The target is a bacterial thioredoxin family protein.

Target sequence: MKIQVLHIEDCPNWQEAGDRVRLVLDSIGRGDVPVEFVLIRTEAEAVSSGFAGSPTILLDGQDLFPSQGNTADLACRVYLTERGFAGAPTVGQLERTLQEREALSGDRS

Starting nanobody, numbered sequentially rather than by an antibody scheme: QVQLVESGGGLVQAGGSLRLSCAASGSGYKVAAMGWYRQAPGKQRELVAAILTDGTTVYADSVKGRFTISRGNAKNTVYLQMNSLSVEDTAVYYCAAVMRPRGSSRSDRGPYLYWGQGTQVTVSS

Predicted structure:
């Protein structure tokens, strides 16, 4: 299990997103999973990495929020949350998504 | 430079309908998302509905099935159709727009969240 937070230099939300991912991973008993931050500098890097705006959070190379706020540009991403527009998913959104992905992975192993 | 122009608010009887509209403008920016928030007296501003450029929508639970958000043909305009209104829907409704700088890559700041001035919706019993 591998978590990557893809980001660009000028979008400040990636640290908070990473902090929230770390919090959720610890709360679901996956303190063993590291959170890797990946700086995206070029459009070529964006295409090859699956970057969809900063921050993009990948679980084993797959976007945790594939329908939300996607952009092809090297730009900040917008997430829709229960509280409105945000630069990062909420703890609750991350918890639900990670628990769902973990349950599916565990069921098939 | 960014301007949001709201319209459609007013007084309506319970059970009635209103349609709000908002047009966003700003040279050098493109709209990434639009939506509506509302604030009743003594309450925090809350999301009502929002729509992204990819068509993804979100609604507050309290308005699902009664309110519909849509975009206009120009994509810088958003509408909120409000049906089956009740006194609990009385609030100032604010258009919100998330805008990104045009044609920029690494050095730009954004996206930015902008607000309209608000339009009063009053539902009488």
């Amino acid at each position: 299990m591998k978590i990557q937070v893809l980001h660009i230099e000028d979008c400040p939300n990636w640290q908070e997103a990473g902090d929230r991912v770390r919090l959720v991973l610890d709360s679901i008993g996956r303190g063993d999973v590291p959170v890797e931050f990946v700086l995206i500098r070029t459009e070529a890097e964006a295409v090859s990495s699956g970057f969809a705006g900063s921050p993009t959070i990948l679980l084993d190379g797959q976007d945790l929020f594939p329908s939300q706020g996607n952009t092809a540009d090297l730009a900040c991403r917008v997430y829709l949350t229960e509280r409105g527009f945000a630069g990062a998913p909420t703890v609750g959104q991350l918890e639900r998504t990670l628990q769902e992905r973990e349950a599916l992975s565990g069921d098939r192993s | 430079q960014v301007q949001l122009v709201e319209s459609g608010g007013g007084l309506v009887q319970a059970g009635g309908s209103l349609r709000l509209s908002c047009a966003a403008s700003g040279s050098g920016y493109k709209v990434a998302a639009m939506g509506w928030y509302r604030q009743a007296p003594g309450k925090q501003r809350e999301l009502v509905a929002a729509i992204l450029t990819d068509g993804t929508t979100v609604y507050a639970d309290s308005v699902k099935g009664r309110f519909t958000i849509s975009r206009g043909n120009a994509k810088n305009t958003v509408y909120l159709q409000m049906n089956s209104l009740s006194v609990e829907d009385t609030a100032v409704y604010y258009c919100a727009a998330v805008m990104r700088p045009r044609g920029s890559s690494r050095s730009d700041r954004g996206p930015y969240l902008y607000w309209g001035q608000g339009t009063q919706v009053t539902v009488s019993s």

All structures and outcomes here come from computation, and none is a measurement.

The first step, D108K, is expected to leave affinity about the same. In the binder's CDR3, D108 has no stable contact with the target, and lysine only grazes target D10. The charge reversal probably lies too far out to form a useful ion pair, and it is not kept.

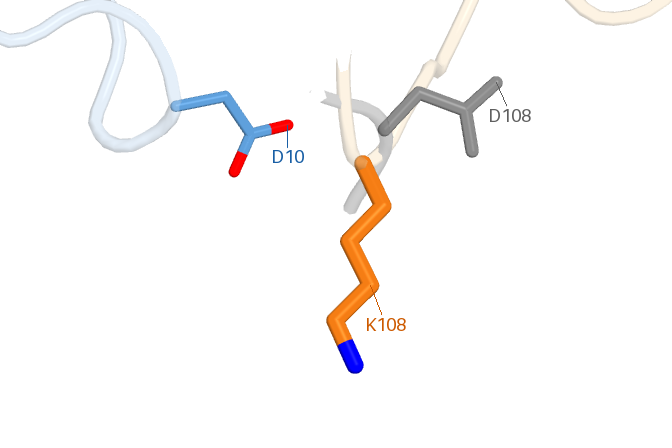
D108K beside target D10, with the old side chain in gray, the new one in orange and the target in blue. Each close-up shows one of several predicted models, with close polar atoms joined by dashes; only those that persist from model to model count as bonds in the text.

G35L+D54T+A96L+D108R is expected to reduce affinity. In the parent sequence, binder G35 (CDR1) and A96 (CDR3) lightly touch target F85, binder D54 (CDR2) skims target S67 and G69, and binder D108 has no steady partner. The variant cannot be placed confidently on the target. Two leucines may crowd F85, but no single mutation can be blamed.

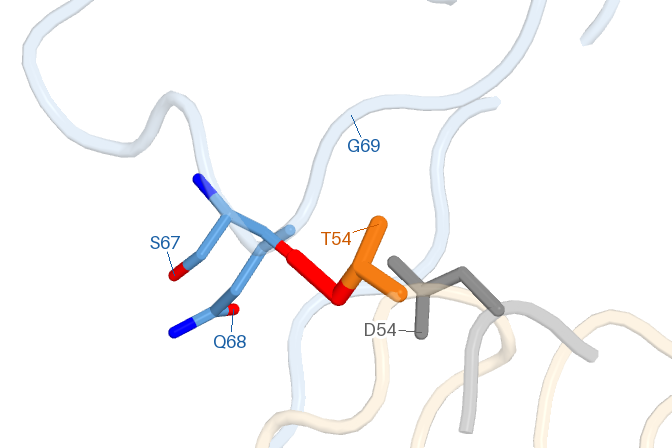
D54T with target S67, Q68 and G69.

With V98W, predicted affinity falls. V98 in the binder's CDR3 rests against target V78 and F85, a hydrophobic patch that suits a compact aliphatic group. The variant has no reliable pose, plausibly because an indole is too large for the space valine fills.

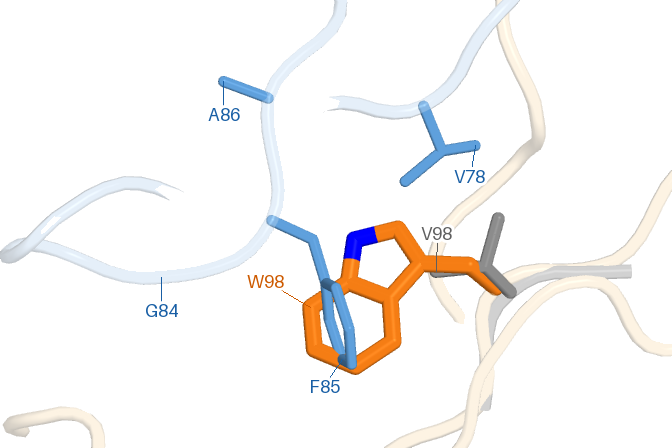
V98W laid onto the parent pose, with target V78, G84, F85 and A86.

The next step, L52V+R106G+D108E+R109Q, is expected to lower affinity. Binder L52 in CDR2 lies against target Q68 and L80, while in CDR3, R106 and R109 brush target D10 and D108 has no lasting contact. The new binding mode is uncertain. Shortening the leucine could cost packing, and removing two positive charges near an aspartate could cost attraction.

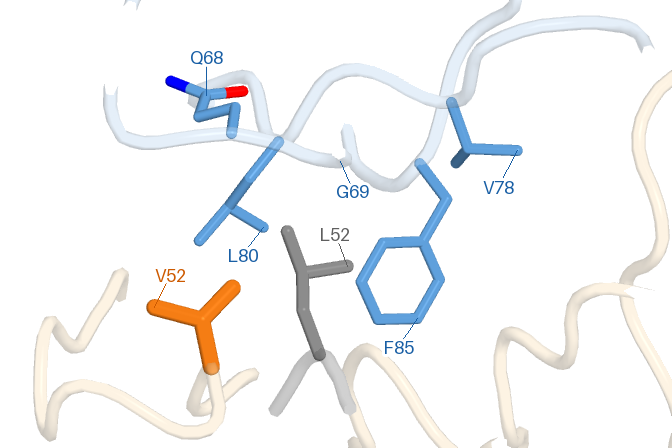
L52V among target Q68, G69, V78, L80 and F85.

K30F is predicted to weaken binding. K30 in the binder's CDR1 forms a salt bridge with target D73, which phenylalanine cannot reproduce. No dependable pose emerges for the variant, and the missing charge pair is the simplest explanation.

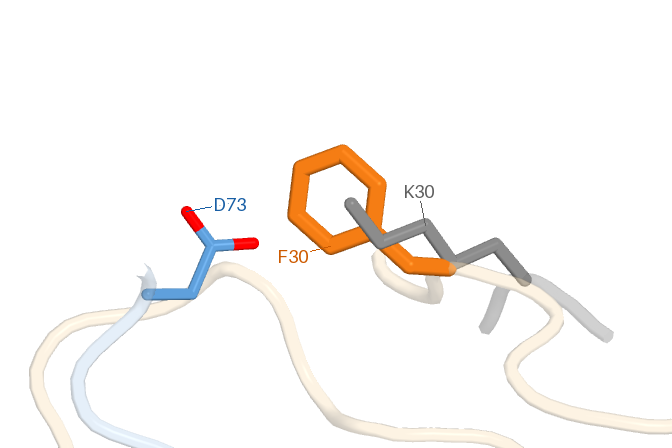
K30F next to target D73.

For M34V+T56W, the expectation is reduced affinity. Binder M34 in CDR1 has only marginal contact with target F85, whereas binder T56 in CDR2 hydrogen bonds to the backbone of target S67. Tryptophan removes the small hydroxyl and adds bulk, which may be why the complex is poorly defined, although M34V could contribute.

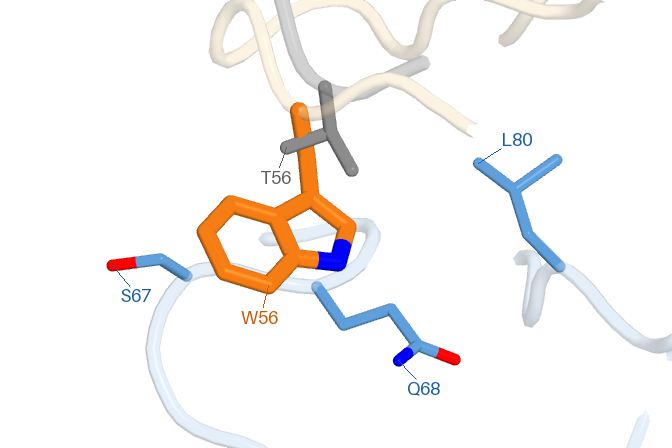
T56W with target S67, Q68 and L80.

T56W+S105E is also expected to reduce affinity. S105 in the binder's CDR3 makes no consistent contact, and the variant again lacks a trustworthy pose. The shared mutation casts suspicion on losing the threonine's bond to target S67, but T56W is never tested alone.

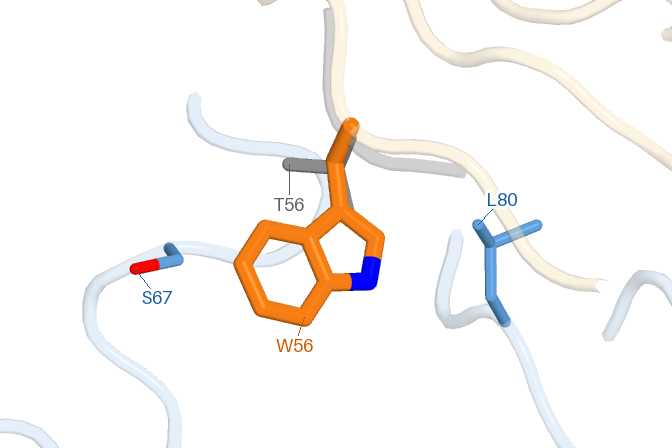
T56W superimposed on the parent pose, near target S67 and L80.

L113W lowers the predicted affinity. Binder L113 in CDR3 is one of several side chains surrounding target F85. The variant's contacts cannot be assigned with confidence, but as at binder position 98, tryptophan may be too bulky for this cluster. The starting design is still the parent sequence.

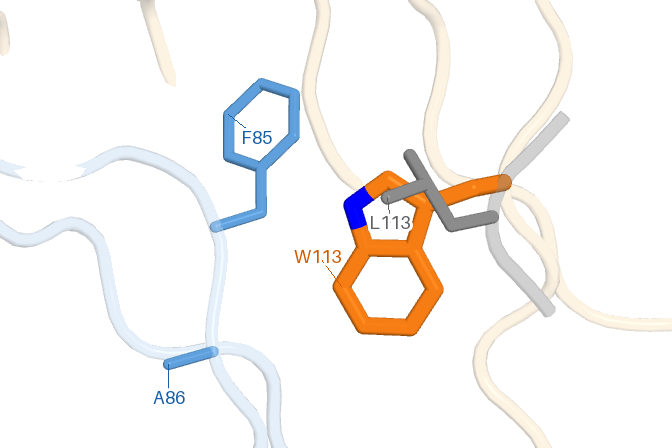
L113W beside target F85 and A86.

G110Y is expected to enhance affinity. Glycine at this CDR3 position hardly reaches target C76, while tyrosine packs against both P12 and C76 of the target. Elsewhere, binder R106 gains packing and a salt bridge with target D10, and binder T56 settles against target S67. The ring seems to cover surface that glycine leaves open, and may help position the loop. This variant becomes the parent sequence.

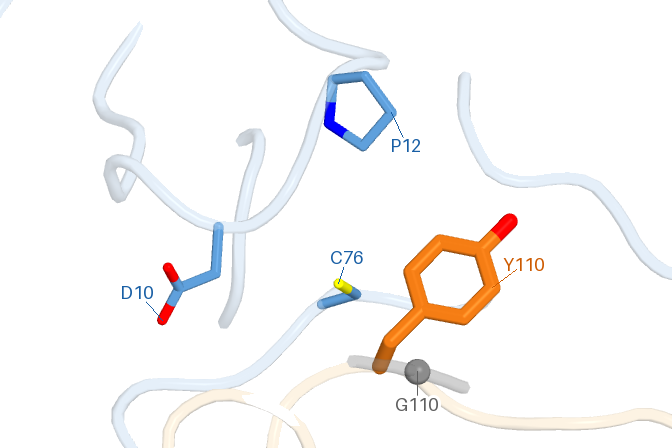
G110Y with target D10, P12 and C76.

R100G, made on that background, is expected to reduce affinity. In the parent sequence, R100 of CDR3 lies against target D73 and A75 and forms a salt bridge with D73. Glycine offers neither the charge nor the long side chain, and may also loosen the loop. The variant has no well-defined pose, and arginine stays.

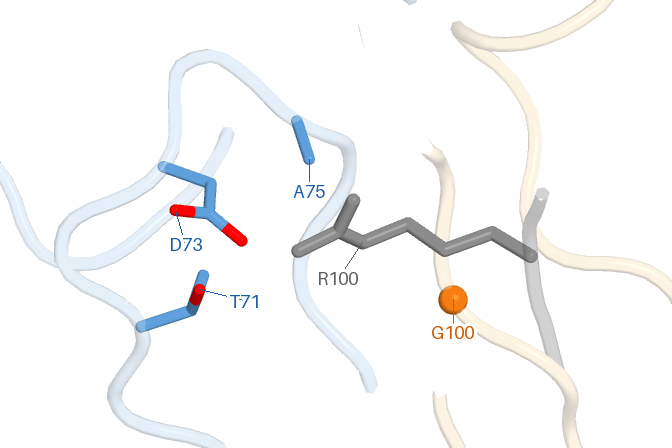
R100G laid onto the parent pose, with target T71, D73 and A75.

With P111N, affinity is expected to rise. The binder's CDR3 proline packs against target C76 and V78. Asparagine keeps the V78 contact and hydrogen bonds to the C76 backbone, which a proline side chain cannot do. That bond may outweigh two packing contacts that disappear, binder R109 with target A75 and binder Y110 with target P12. P111N is carried forward.

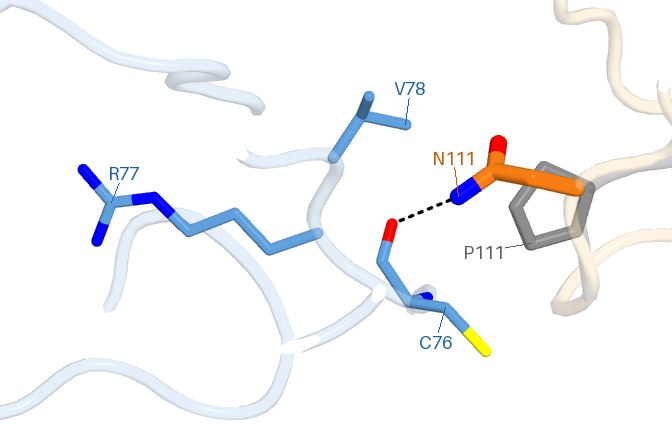
P111N alongside target C76, R77 and V78.

M34F+A50V+R106K+Y110W is expected to reduce affinity sharply. Beforehand, binder M34 grazes target F85, and binder A50 in CDR2 fits against target L80 and F85. Binder R106 pairs with target D10, and binder Y110 covers target D10 and C76. Afterwards there is no credible pose. Crowding near F85 and disruption around D10 are both possible, and this step cannot separate them.

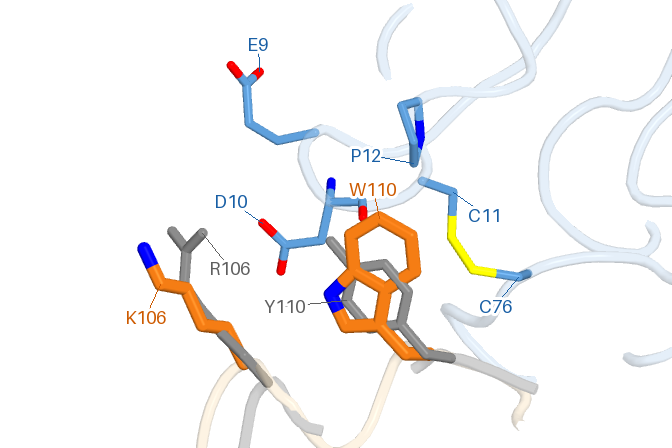
Y110W and R106K with target E9, D10, C11, P12 and C76.

D54S+N111R brings a large drop in predicted affinity. Binder D54 now rests on target S67, while binder N111 bonds to the backbone of target C76 and touches target V78. The variant cannot be positioned reliably. Arginine is probably too long to reproduce the asparagine's bond, though the CDR2 mutation may share responsibility.

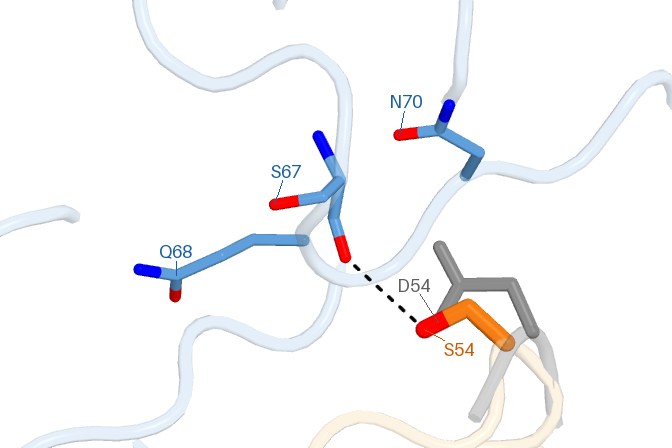
D54S near target S67, Q68 and N70.

For A32V+V58I, enhanced affinity is expected. In CDR1, valine turns the alanine's glancing contact with target V78 into proper packing. In CDR2, isoleucine keeps the valine's contact with target L80 and extends to target T81. Binder Y110 also gains a hydrogen bond to the backbone of target D10. Both small enlargements plausibly fill spare room at the edge of the hydrophobic patch, and they enter the parent sequence together, their separate effects unknown.

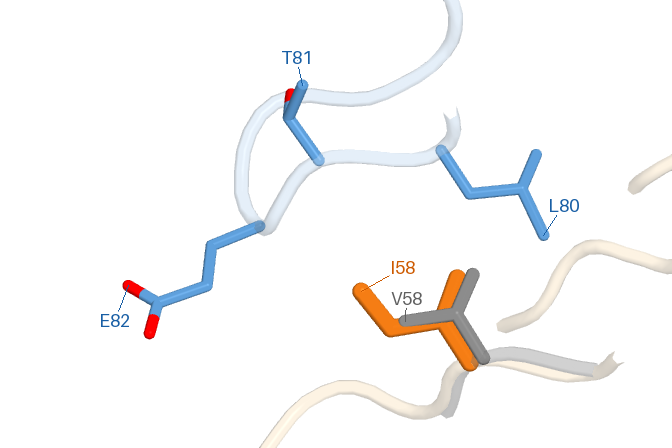
V58I with target L80, T81 and E82.

Y110G, a return to the starting residue, is expected to reduce affinity. The binder's tyrosine packs against target D10 and C76 and bonds to the D10 backbone, whereas glycine retains only a faint touch on C76. The salt bridge from binder R100 to target D73 also goes, suggesting that the ring supports more of CDR3 than its own site. Tyrosine is retained.

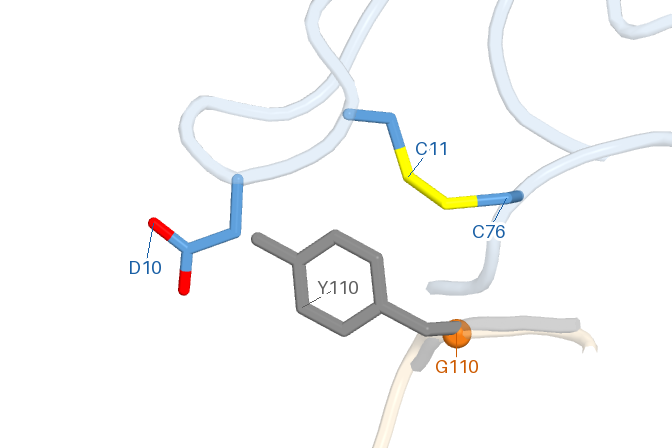
Y110G beside target D10, C11 and C76.

G35V+A50I is predicted to weaken binding greatly. Binder G35 just reaches target F85, and binder A50 sits directly against it. With branched side chains at both positions, no convincing pose is found. Every variant that enlarges either residue fares worse, which suggests that their small size leaves room for F85, although neither is mutated alone.

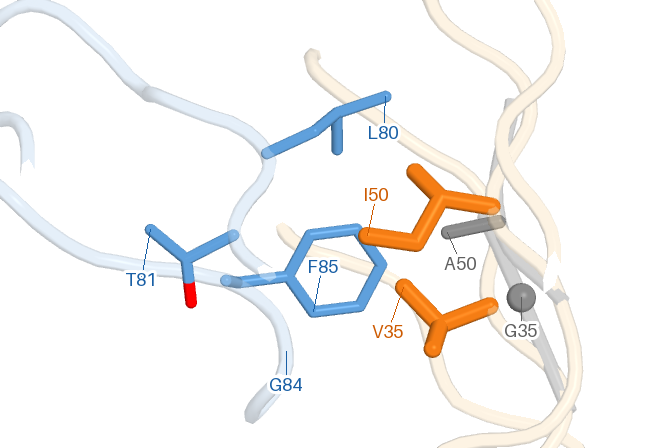
A50I and G35V overlaid on the parent pose, with target L80, T81, G84 and F85.

With A33I, a large reduction in affinity is expected. A33 in the binder's CDR1 packs against target F85. Isoleucine keeps that contact and adds target V78, while binder Y110 loses its bond to the backbone of target D10. These contacts do not readily explain so large a loss, though the added bulk may shift how the binder sits. Alanine remains.

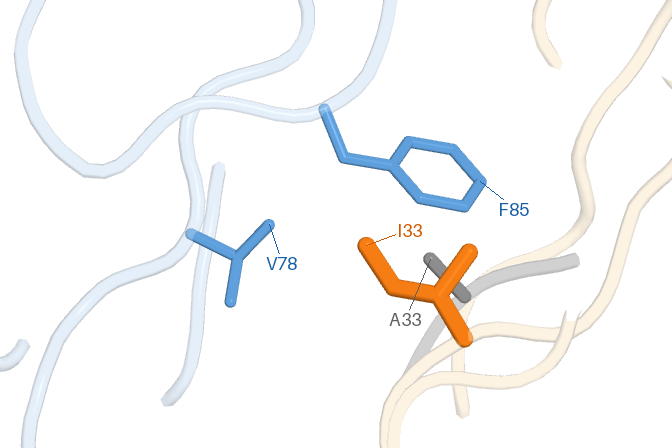
A33I with target V78 and F85.

V32L+S104N+D108S+L113I is expected to enhance affinity. The mutated binder positions keep their roles: 32 packs against target V78, 104 in CDR3 has no steady partner, 108 skims target A75, and 113 stays on target F85. Binder A50 gains contact with target L80, and target V78 gains binder V98 while losing binder N111. Subtle hydrophobic repacking could account for the result, but no one mutation can be credited. All four pass into the parent sequence.

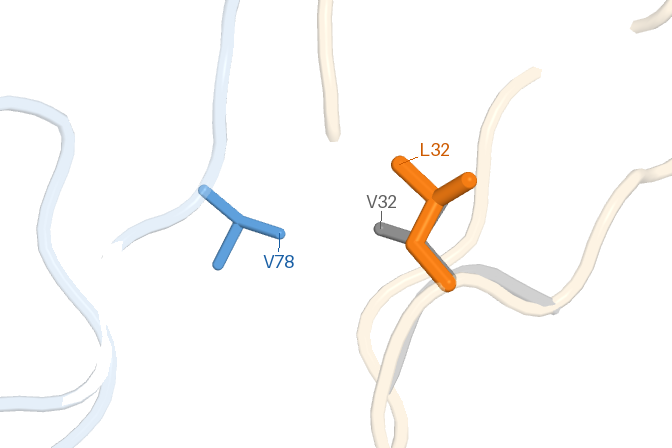
V32L next to target V78.

L52F reduces the expected affinity. The binder's CDR2 leucine contacts target Q68 and L80, and phenylalanine keeps both while also reaching target G69 and V78. The wider contact does not explain the loss; perhaps the flat, rigid ring fits less comfortably than leucine. The mutation is not kept.

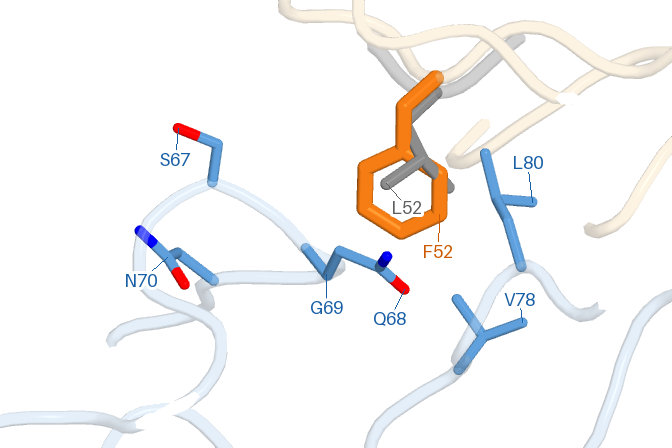
L52F among target S67, Q68, G69, N70, V78 and L80.

The best design overall is A32L+V58I+S104N+D108S+G110Y+P111N+L113I relative to the start. Its predicted binding is far better than that of the starting nanobody, and its modelled interface is moderately confident.

Final sequence: QVQLVESGGGLVQAGGSLRLSCAASGSGYKVLAMGWYRQAPGKQRELVAAILTDGTTIYADSVKGRFTISRGNAKNTVYLQMNSLSVEDTAVYYCAAVMRPRGNSRSSRYNYIYWGQGTQVTVSS

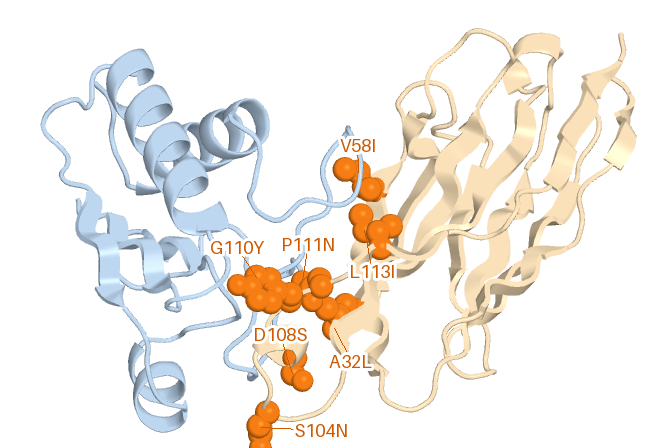
The whole final complex, with the target in pale blue, the binder in pale orange and the side chains that differ from the start as orange spheres.

The predictions favor a binder that fits closely around the target's hydrophobic loop residues V78, L80 and F85. Binder A33, Y37, A50, V98 and I113 surround F85, with framework Y37 also bonding to its backbone and framework L47 lying along target E82, R83 and G84. Alanine is preferred at binder position 33, and small residues probably at 35 and 50, while 98 and 113 suit aliphatic side chains. The edge of the patch accepts somewhat larger ones: binder L32 on target V78, binder I58 on target L80 and T81, and binder L52 on target Q68 and L80.

Around that core, the predictions favor positive charge facing the target's aspartates, with binder K30 and R100 at D73 and binder R106 and R109 at D10. Short polar side chains suit the target's accessible backbone, as with binder N111 at C76 and, less certainly, binder T56 at S67. Tyrosine at binder position 110 covers target D10 and C76. Y110 and N111 are the best supported gains, since each is introduced alone.

The mutations to avoid, by these predictions, are tryptophan at binder position 98 or 113, isoleucine at 33, phenylalanine at 52, and removal of the basic side chain at 30 or 100 or of the ring at 110. Extra bulk at 35, 50, 56 or 111 is also suspect, though that evidence comes only from combined mutations. Touching more of the target is not enough to raise predicted affinity, and side chains sized to the available space appear to do best.